The binder covers a mixed surface on an Lcl C-terminal domain-containing protein from Leptospira: a short stretch of helix, neighboring strands that display tyrosines, and the loops around them. Every structure and every change in binding described here comes from computer prediction, with no laboratory measurement behind it.

The target sequence, which may be a single domain of the protein: MKWGRVFLPWFFLGVLSVNAYTGPFTNIGDGTVLDQKSGLVWQRCASGQGSAGDSYTDCSVGAANAVAWTAALAYCNSLNLGGGGWRLPSVKELVSLVDYSKTASPFINQTFFPNAADSYWTSTTHPSGSYKFQAYQVIFTSGTYDTFDKATSAVRVRCVR

The starting design, a 63-residue minibinder: MRLPKEIMDSFRGGNMPESLEDLGLTAFPNREKGRVLIMAADSDEAVADLTFDEFEKFLEANQ

Here is the predicted structure of the unmutated complex.
């Protein structure tokens, strides 16, 4: 038996690809979201985003911070949101939030991750030694990933624990 | 033995090639760029970043 592959409920009208769906998720209510499938806990509003009255409801206050890769690592490592233990996700982890069942951008569950920005840093460095100055980002507007220069302040941050 | 074309067609349809699982690897396609990111199945380390052509040759070499 493979992890997660046999648990798709039949009421999804015969779409059986576990790679097309995300979650199920639980909104904890403290600004964090549990992905029940992986056990990972995600930041609901990205770095720089919040909601009125610290409610975490819509992530509409502020804007997602675009930062360099080292700042993204430092931000997540220092984050205290419902507790500590936060880190920048790997590309494998962040790709697990891409919702391939959606037909319109952004390809993420907006009920649990409202007002998501275009793209987000991962902690994963390019595997080739000649390209170690690059890390992967996940691009939710296209549902893909790409490498990007670690020094460029153009990618956003969503932490995981 | 499955033919590389059959493996690539299945992968394009969203199915992970069985030969990668046997090697302890996973693959993440980037269809927009025509690339595949190969990662270790049991860690968060990137192993290789291949074009689809390179990935097909990788699968052929590991049959």
């Amino acid at each position: 038996m493979k992890w997660g592959r046999v648990f798709l409920p039949w009421f999804f009208l015969g779409v059986l690809s576990v790679n097309a769906y995300t979650g199920p998720f639980t909104n904890i209510g403290d600004g964090t979201v549990l992905d029940q499938k992986s056990g990972l806990v995600w930041q609901r509003c990205a770095s720089g985003q919040g909601s009125a009255g610290d409610s975490y409801t819509d992530c509409s206050v502020g804007a997602a911070n675009a930062v360099a890769w080292t700042a993204a690592l430092a931000y997540c490592n220092s984050l205290n949101l419902g507790g500590g233990g936060w880190r920048l996700p790997s590309v494998k982890e962040l790709v697990s939030l891409v919702d391939y069942s959606k037909t319109a951008s952004p390809f993420i569950n907006q009920t649990f991750f409202p007002n998501a920005a275009d793209s987000y840093w991962t902690s994963t460095t390019h595997p080739s030694g000649s390209y170690k100055f690059q890390a992967y980002q996940v691009i939710f507007t296209s549902g893909t990933y790409d490498t990007f220069d670690k020094a460029t302040s153009a990618v956003r941050v969503r932490c995981v624990r | 033995m499955r033919l590389p074309k059959e493996i690539m067609d299945s992968f394009r349809g969203g199915n992970m090639p069985e030969s990668l699982e046997d090697l302890g690897l996973t693959a993440f396609p980037n269809r927009e760029k025509g690339r595949v990111l190969i990662m270790a199945a049991d860690s968060d380390e990137a192993v290789a970043d291949l074009t689809f052509d390179e990935f097909e040759k990788f699968l052929e070499a590991n049959q």

At the outset, the binder's F28, N30 and L37 gather around the target's Y145. Binder M39 lies against target V91 and K92, and binder A46 against target P127. Each variant is built on the best design so far, the incumbent, and compared with it. Replacements are always in the binder.

Problem: What does N30H+A40D do to the starting design?

Solution: Predicted affinity falls. H30 keeps the asparagine's hydrogen bond to the backbone of target Y145 and also touches target T144. D40, however, loses the backbone hydrogen bond that alanine made to target K92, as does its neighbor A41. The binder moves, and a new salt bridge from its D44 to that lysine apparently does not compensate.

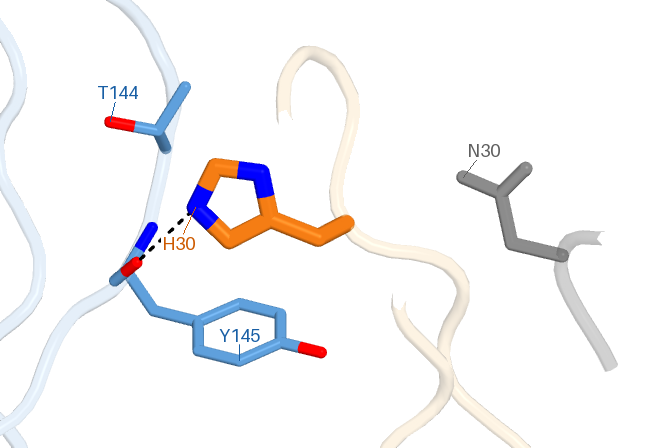
N30H beside target T144 and Y145, with the old binder laid onto the new pose, the old side chain in gray, the new one in orange and target residues in blue. Here and below, any dashes link polar atoms that lie close in one sampled model; a bond that most other predictions lack is treated as absent in the text.

Problem: How does G14V+F28Y+E32T+R35L fare?

Solution: It scores far below the incumbent, and the model cannot place it with confidence. Of the replaced residues, only F28 had substantial contacts, with target K92, V95 and Y145. A hydroxyl may be awkward in that largely nonpolar spot, but any of the four replacements could be responsible.

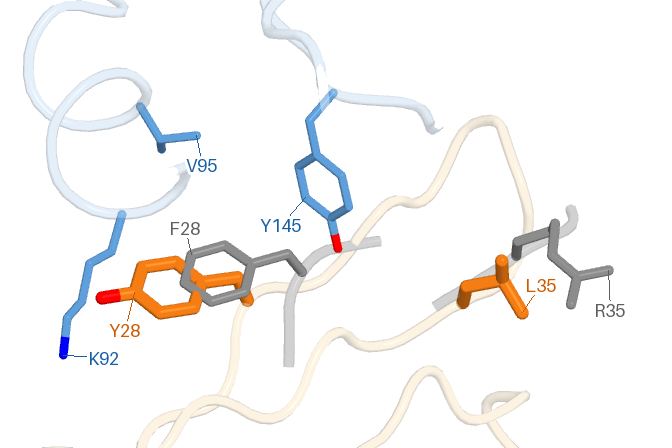
F28Y and R35L, shown with target K92, V95 and Y145.

Problem: What follows from N30G+D44P?

Solution: The pair is predicted to impair binding severely, again leaving no reliable bound structure. N30 had hydrogen-bonded to the backbone of target Y145, and D44 to target S90. Glycine tends to loosen a strand and proline constrains a loop, so the binder's shape may suffer along with its polar contacts.

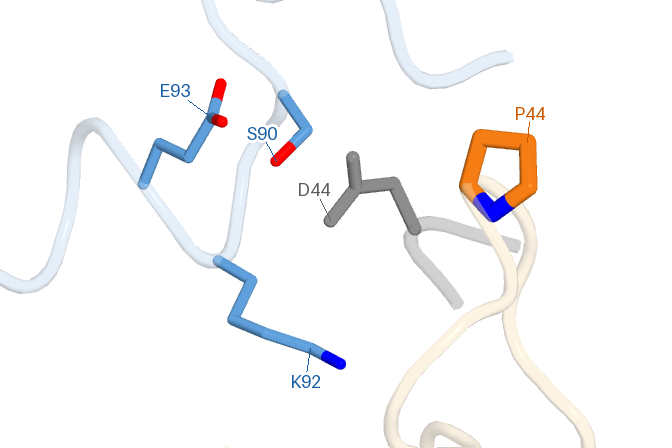
D44P near target S90, K92 and E93, with the variant laid onto the earlier design's pose.

Problem: What happens with F28L alone?

Solution: Predicted affinity rises sharply, and this variant becomes the incumbent. Like phenylalanine, leucine touches target V95 and Y145 and makes a backbone hydrogen bond to the latter, but it trades contact with target K92 for V91. The smaller side chain probably lets the binder seat differently. Binder E32 now reaches target T144 and binder L37 reaches target P127, although binder A40 and A41 give up their bonds to the lysine.

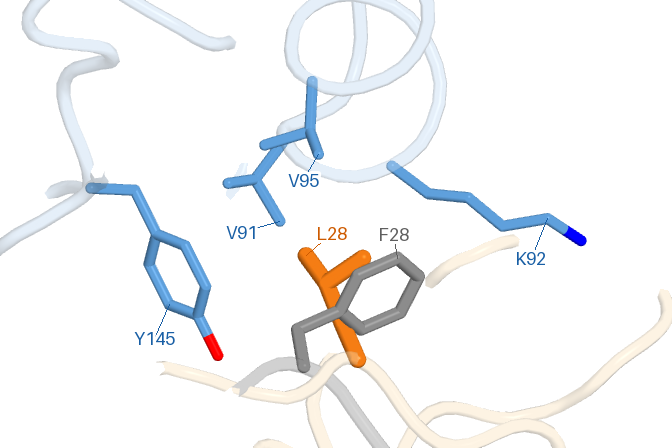
F28L among target V91, K92, V95 and Y145.

Problem: What is the effect of L28R+A46I?

Solution: It is computed to be highly unfavorable. R28 stays with target V95 but leaves V91 and Y145 for Y100, while I46 moves off target P127 toward T124 and Y136. A long, charged side chain seems a poor substitute for leucine between valines and a tyrosine, though the added bulk at 46 could matter as much.

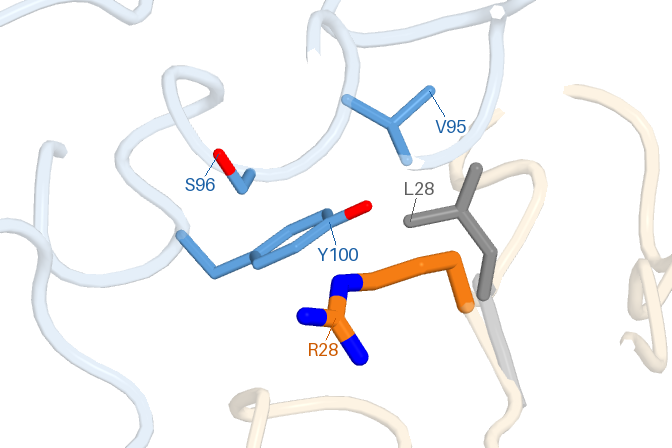
L28R with target V95, S96 and Y100, the old binder laid onto the new pose.

Problem: How does L37A+A48M compare?

Solution: It is expected to reduce affinity greatly. L37 spanned target P127, Y136 and Y145, whereas alanine reaches only Y145. M48, like the alanine before it, merely grazes target P127. The likely cost is nonpolar surface lost at 37 with nothing gained at 48.

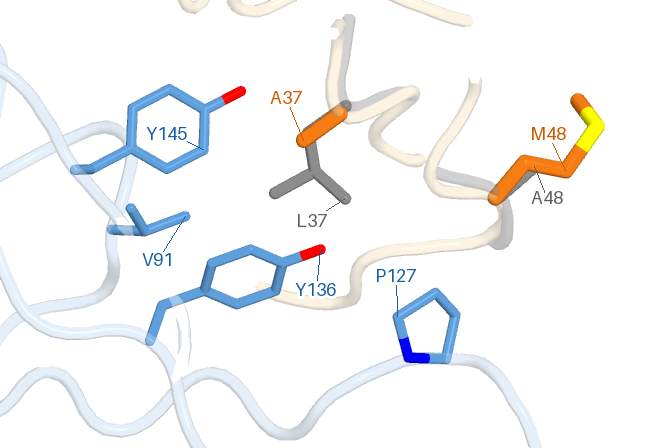
L37A and A48M, shown with target V91, P127, Y136 and Y145.

Problem: What comes of L28F+R31E+E32Q+V36K?

Solution: Predicted affinity drops steeply. The restored phenylalanine again touches target K92 in place of V91. Q32 keeps contact with target T144 and adds a hydrogen bond to the backbone of S142, while E31 and K36 make no lasting contact. Undoing F28L is a plausible cause, but three changes in charge accompany it.

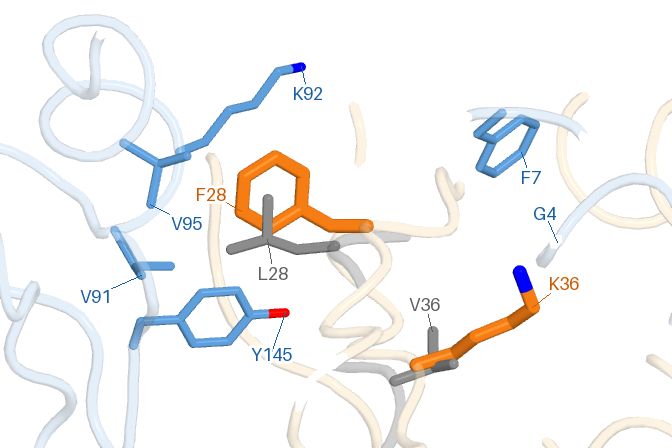
L28F and V36K, shown with target G4, F7, V91, K92, V95 and Y145.

Problem: Where does S10Y+L28F land?

Solution: It scores far below the incumbent. Binder position 10 is away from the interface with either residue, which points toward the phenylalanine. Binder A40, A41 and S43 form backbone hydrogen bonds to target K92, but binder N30, E32 and K33 lose interactions with target T144 and D146. The ring appears to favor a seating nearer the lysine at the expense of the target's strand.

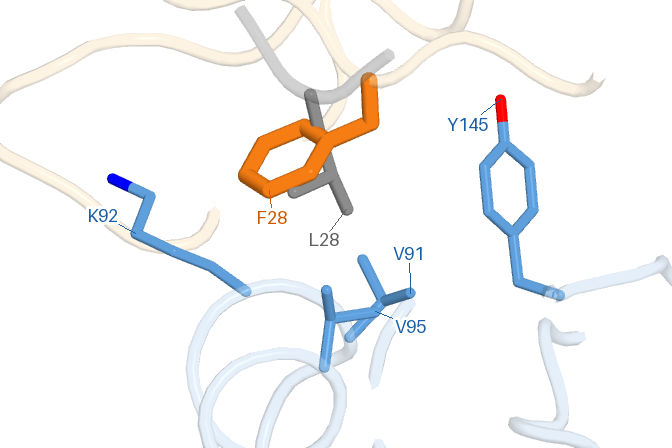
L28F among target V91, K92, V95 and Y145.

Problem: What does E32T+A46M bring?

Solution: The combination is computed to be unfavorable. The shorter T32 no longer reaches target T144, while M46 keeps target P127 and adds Y136. As the binder shifts, its M16 and P17 meet target Y100, but its L28 leaves target V91 and its N30 loses a hydrogen bond to T144. The new contacts seem not to repay those losses.

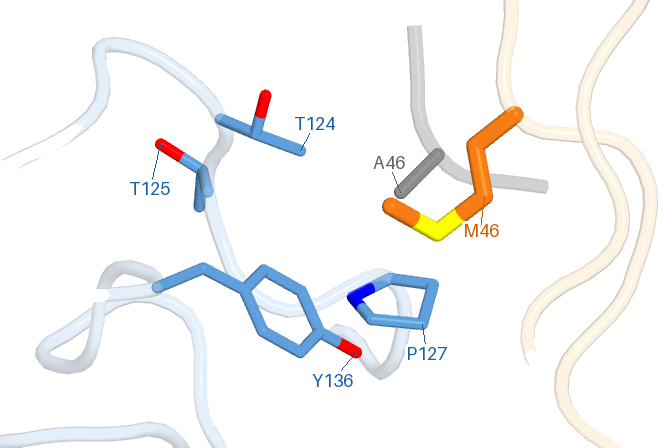
A46M beside target T124, T125, P127 and Y136.

Problem: What does A46L do by itself?

Solution: It is predicted to impair binding substantially. Leucine touches more of the target than alanine did, adding T124 and Y136 to P127. Yet the binder is displaced, with its E32 leaving target T144 and its L37 leaving P127. Extra bulk here probably acts as a wedge, gaining local contact while disturbing the fit elsewhere.

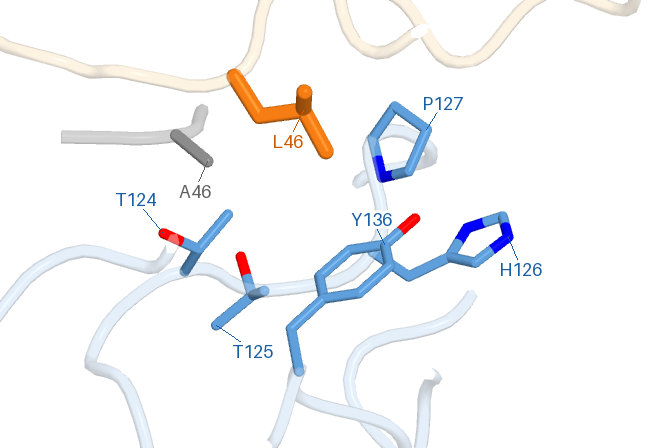
A46L with target T124, T125, H126, P127 and Y136, the old binder laid onto the new pose.

Problem: How does L28V+P29L perform?

Solution: It scores below the incumbent. Valine retains target V95 and Y145 but, like phenylalanine, touches K92 instead of V91. Position 29 only brushes target Y145 with either residue, and binder L37 slips off target P127. Nonpolar character alone may not suffice at 28, although removing the proline could also alter the strand.

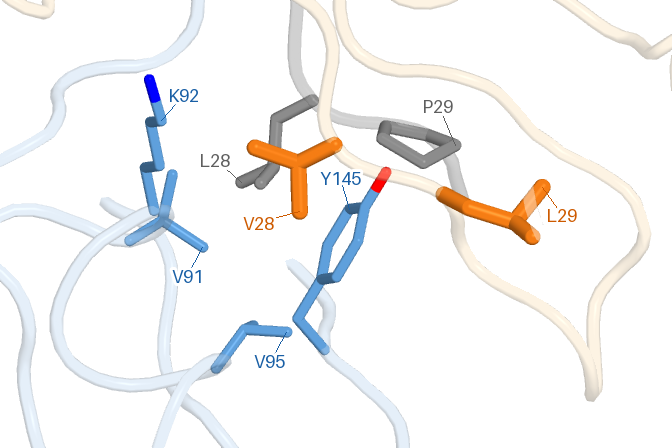
L28V and P29L, shown with target V91, K92, V95 and Y145.

Problem: What is the result of R31I+A46V?

Solution: Predicted affinity falls a long way, and no dependable binding arrangement emerges. R31 had only skimmed target Y100, while A46 rested on target P127. Crowding by valine would fit the other enlargements at 46, but its effect cannot be separated from the loss of the arginine.

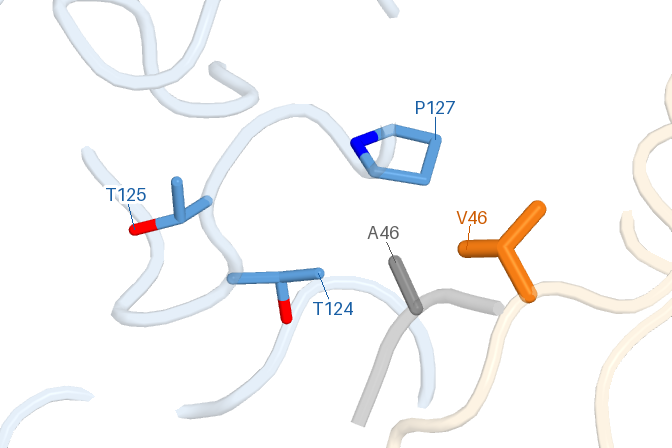
A46V beside target T124, T125 and P127.

Problem: What happens with L37M+A48E?

Solution: The pair is expected to reduce affinity. Methionine keeps target Y136 and Y145, with a backbone hydrogen bond to the latter, and exchanges P127 for V91. E48 remains at the fringe of target P127. Leucine's branched shape may fit better than a flexible chain, but these contacts offer no clear explanation.

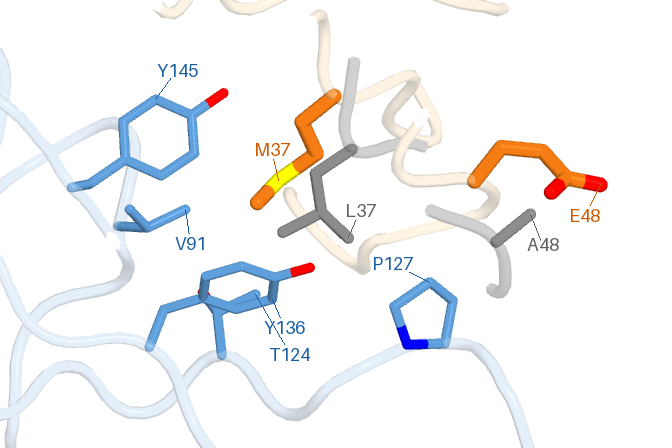
L37M and A48E, shown with target V91, T124, P127, Y136 and Y145.

Problem: How does N30I fare on its own?

Solution: It is computed to be strongly unfavorable. Asparagine hydrogen-bonded to target T144 and to the backbone of Y145. Isoleucine still leans on the tyrosine but makes neither bond, and binder E32 also loses hold of the threonine. The exposed polar groups of this target strand seem to need a partner that a hydrocarbon side chain cannot supply.

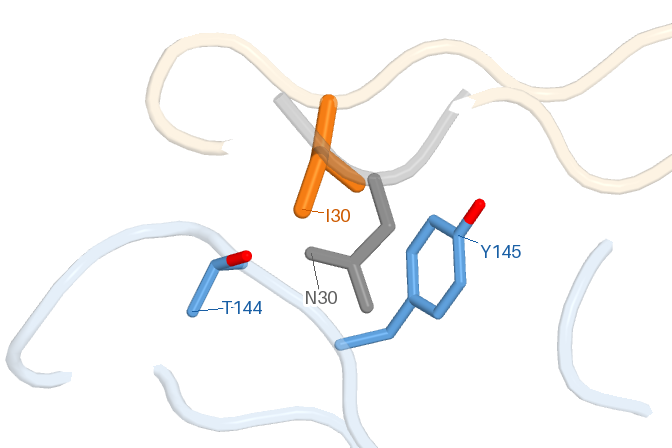
N30I next to target T144 and Y145.

Problem: What is the effect of T26I+S43D?

Solution: The pair is predicted to improve binding, and both replacements are carried forward. Threonine hardly reached target K92, whereas isoleucine rests against it, plausibly along the lysine's hydrocarbon stem. D43 has no stable contact, though its charge could complement the same lysine. Binder N15 and M16 engage target Y100, while binder E32 and K33 lose contacts with target T144 and D146. Neither replacement can be credited alone.

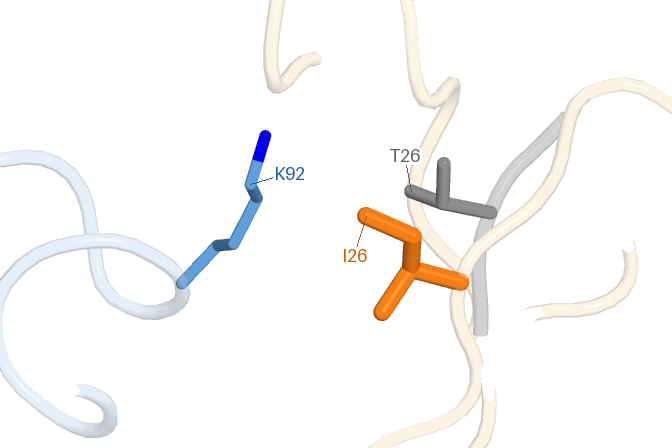
T26I beside target K92.

Problem: How does L28S+L37M compare?

Solution: It scores far below the incumbent. Serine keeps only its contact with target Y145, giving up V91, V95 and the backbone hydrogen bond. M37 again trades target P127 for V91. Leaving the helix's valines without their leucine partner is a likely cost, though the methionine may contribute.

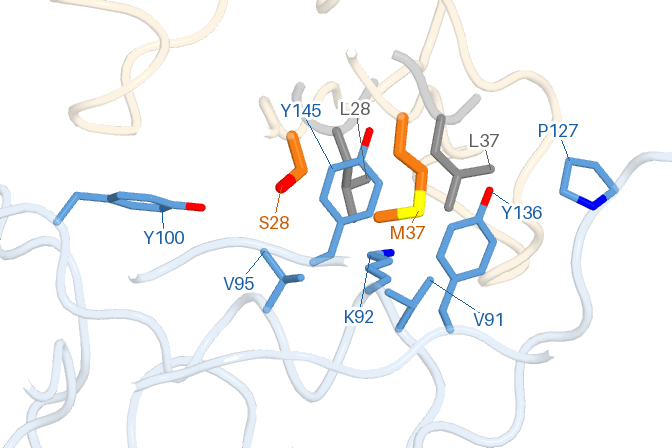
L37M and L28S, shown with target V91, K92, V95, Y100, P127, Y136 and Y145.

Problem: What comes of S19V+L25V+I38L+A40S?

Solution: The set is expected to enhance affinity, and it becomes the incumbent. S40 makes a backbone hydrogen bond to target K92 that the preceding alanine lacked. V19 lightly brushes target L16 and V18, while V25 and L38 stay out of the interface. The binder resettles, with its N15 moving from target Y100 to S142 and T144, and its P29 making a backbone bond to T144. Binder L28 loses target V91 and its bond to Y145, so neither seems essential. The gain may come from subtle reshaping of the binder's strands, with no single replacement isolated.

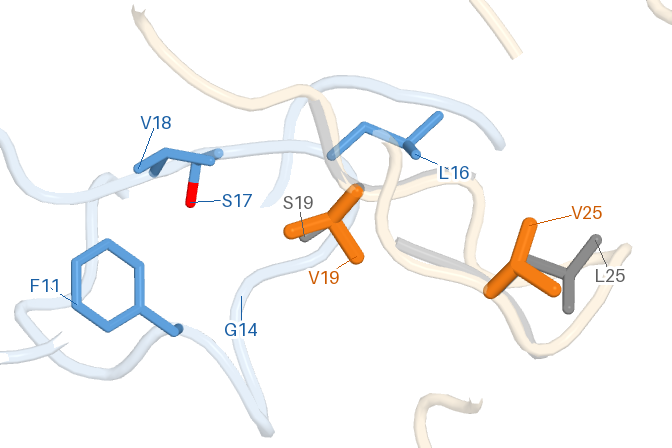
S19V and L25V with target F11, G14, L16, S17 and V18, the old binder laid onto the new pose.

Problem: What does I26Q do alone?

Solution: Predicted affinity falls sharply. Glutamine stays against target K92 and even adds a hydrogen bond to it. But the binder moves, and although its L28 regains the bond to target Y145, its N15, P29 and N30 lose interactions with target S142 and T144. A bond to an exposed lysine is probably worth little in water, while isoleucine may better support both the binder's strand and its seating.

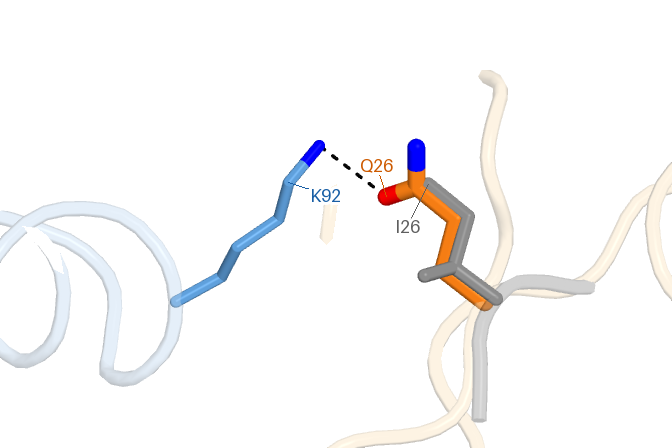
I26Q beside target K92, with the old binder laid onto the new pose.

The best design overall carries S19V+L25V+T26I+F28L+I38L+A40S+S43D. It scores far above the starting design, and its interface is predicted with confidence.

Its sequence: MRLPKEIMDSFRGGNMPEVLEDLGVIALPNREKGRVLLMSADDDEAVADLTFDEFEKFLEANQ

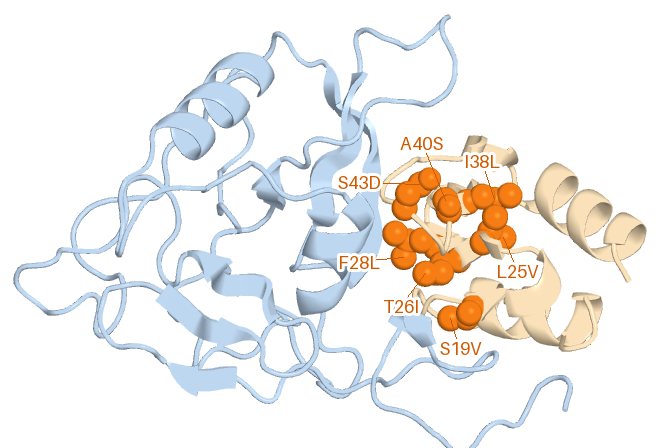
The whole final complex, with the target in pale blue, the binder in pale orange and side chains that differ from the start as orange spheres.

The predictions favor a binder that pairs nonpolar packing around target V91, V95, Y136 and Y145 with hydrogen bonds along the target's T144 and Y145. Leucine is preferred at binder position 28, against V95 and Y145, and keeping leucine at 37 covers V91 and both tyrosines. Position 30 does best as asparagine, bonding to the target's strand. Target K92 is best met by nonpolar I26 and M39, with backbone hydrogen bonds from binder S40, A41 and D43. Around the rim, the final model has binder M16 and P17 on target Y100, binder K33 in a salt bridge with target D146, and binder D44 and D49 bonding to target S90 and Y136, respectively, though none of these is tested alone.

The predictions argue against anything larger than alanine at 46, facing target P127, against phenylalanine at 28, against isoleucine at 30 and against glutamine at 26. Variants that shrink 28 or 37, or put a charge at 28, also score lower, though always in company with other replacements. On this surface, an added contact appears to help only when the rest of the binder remains well seated.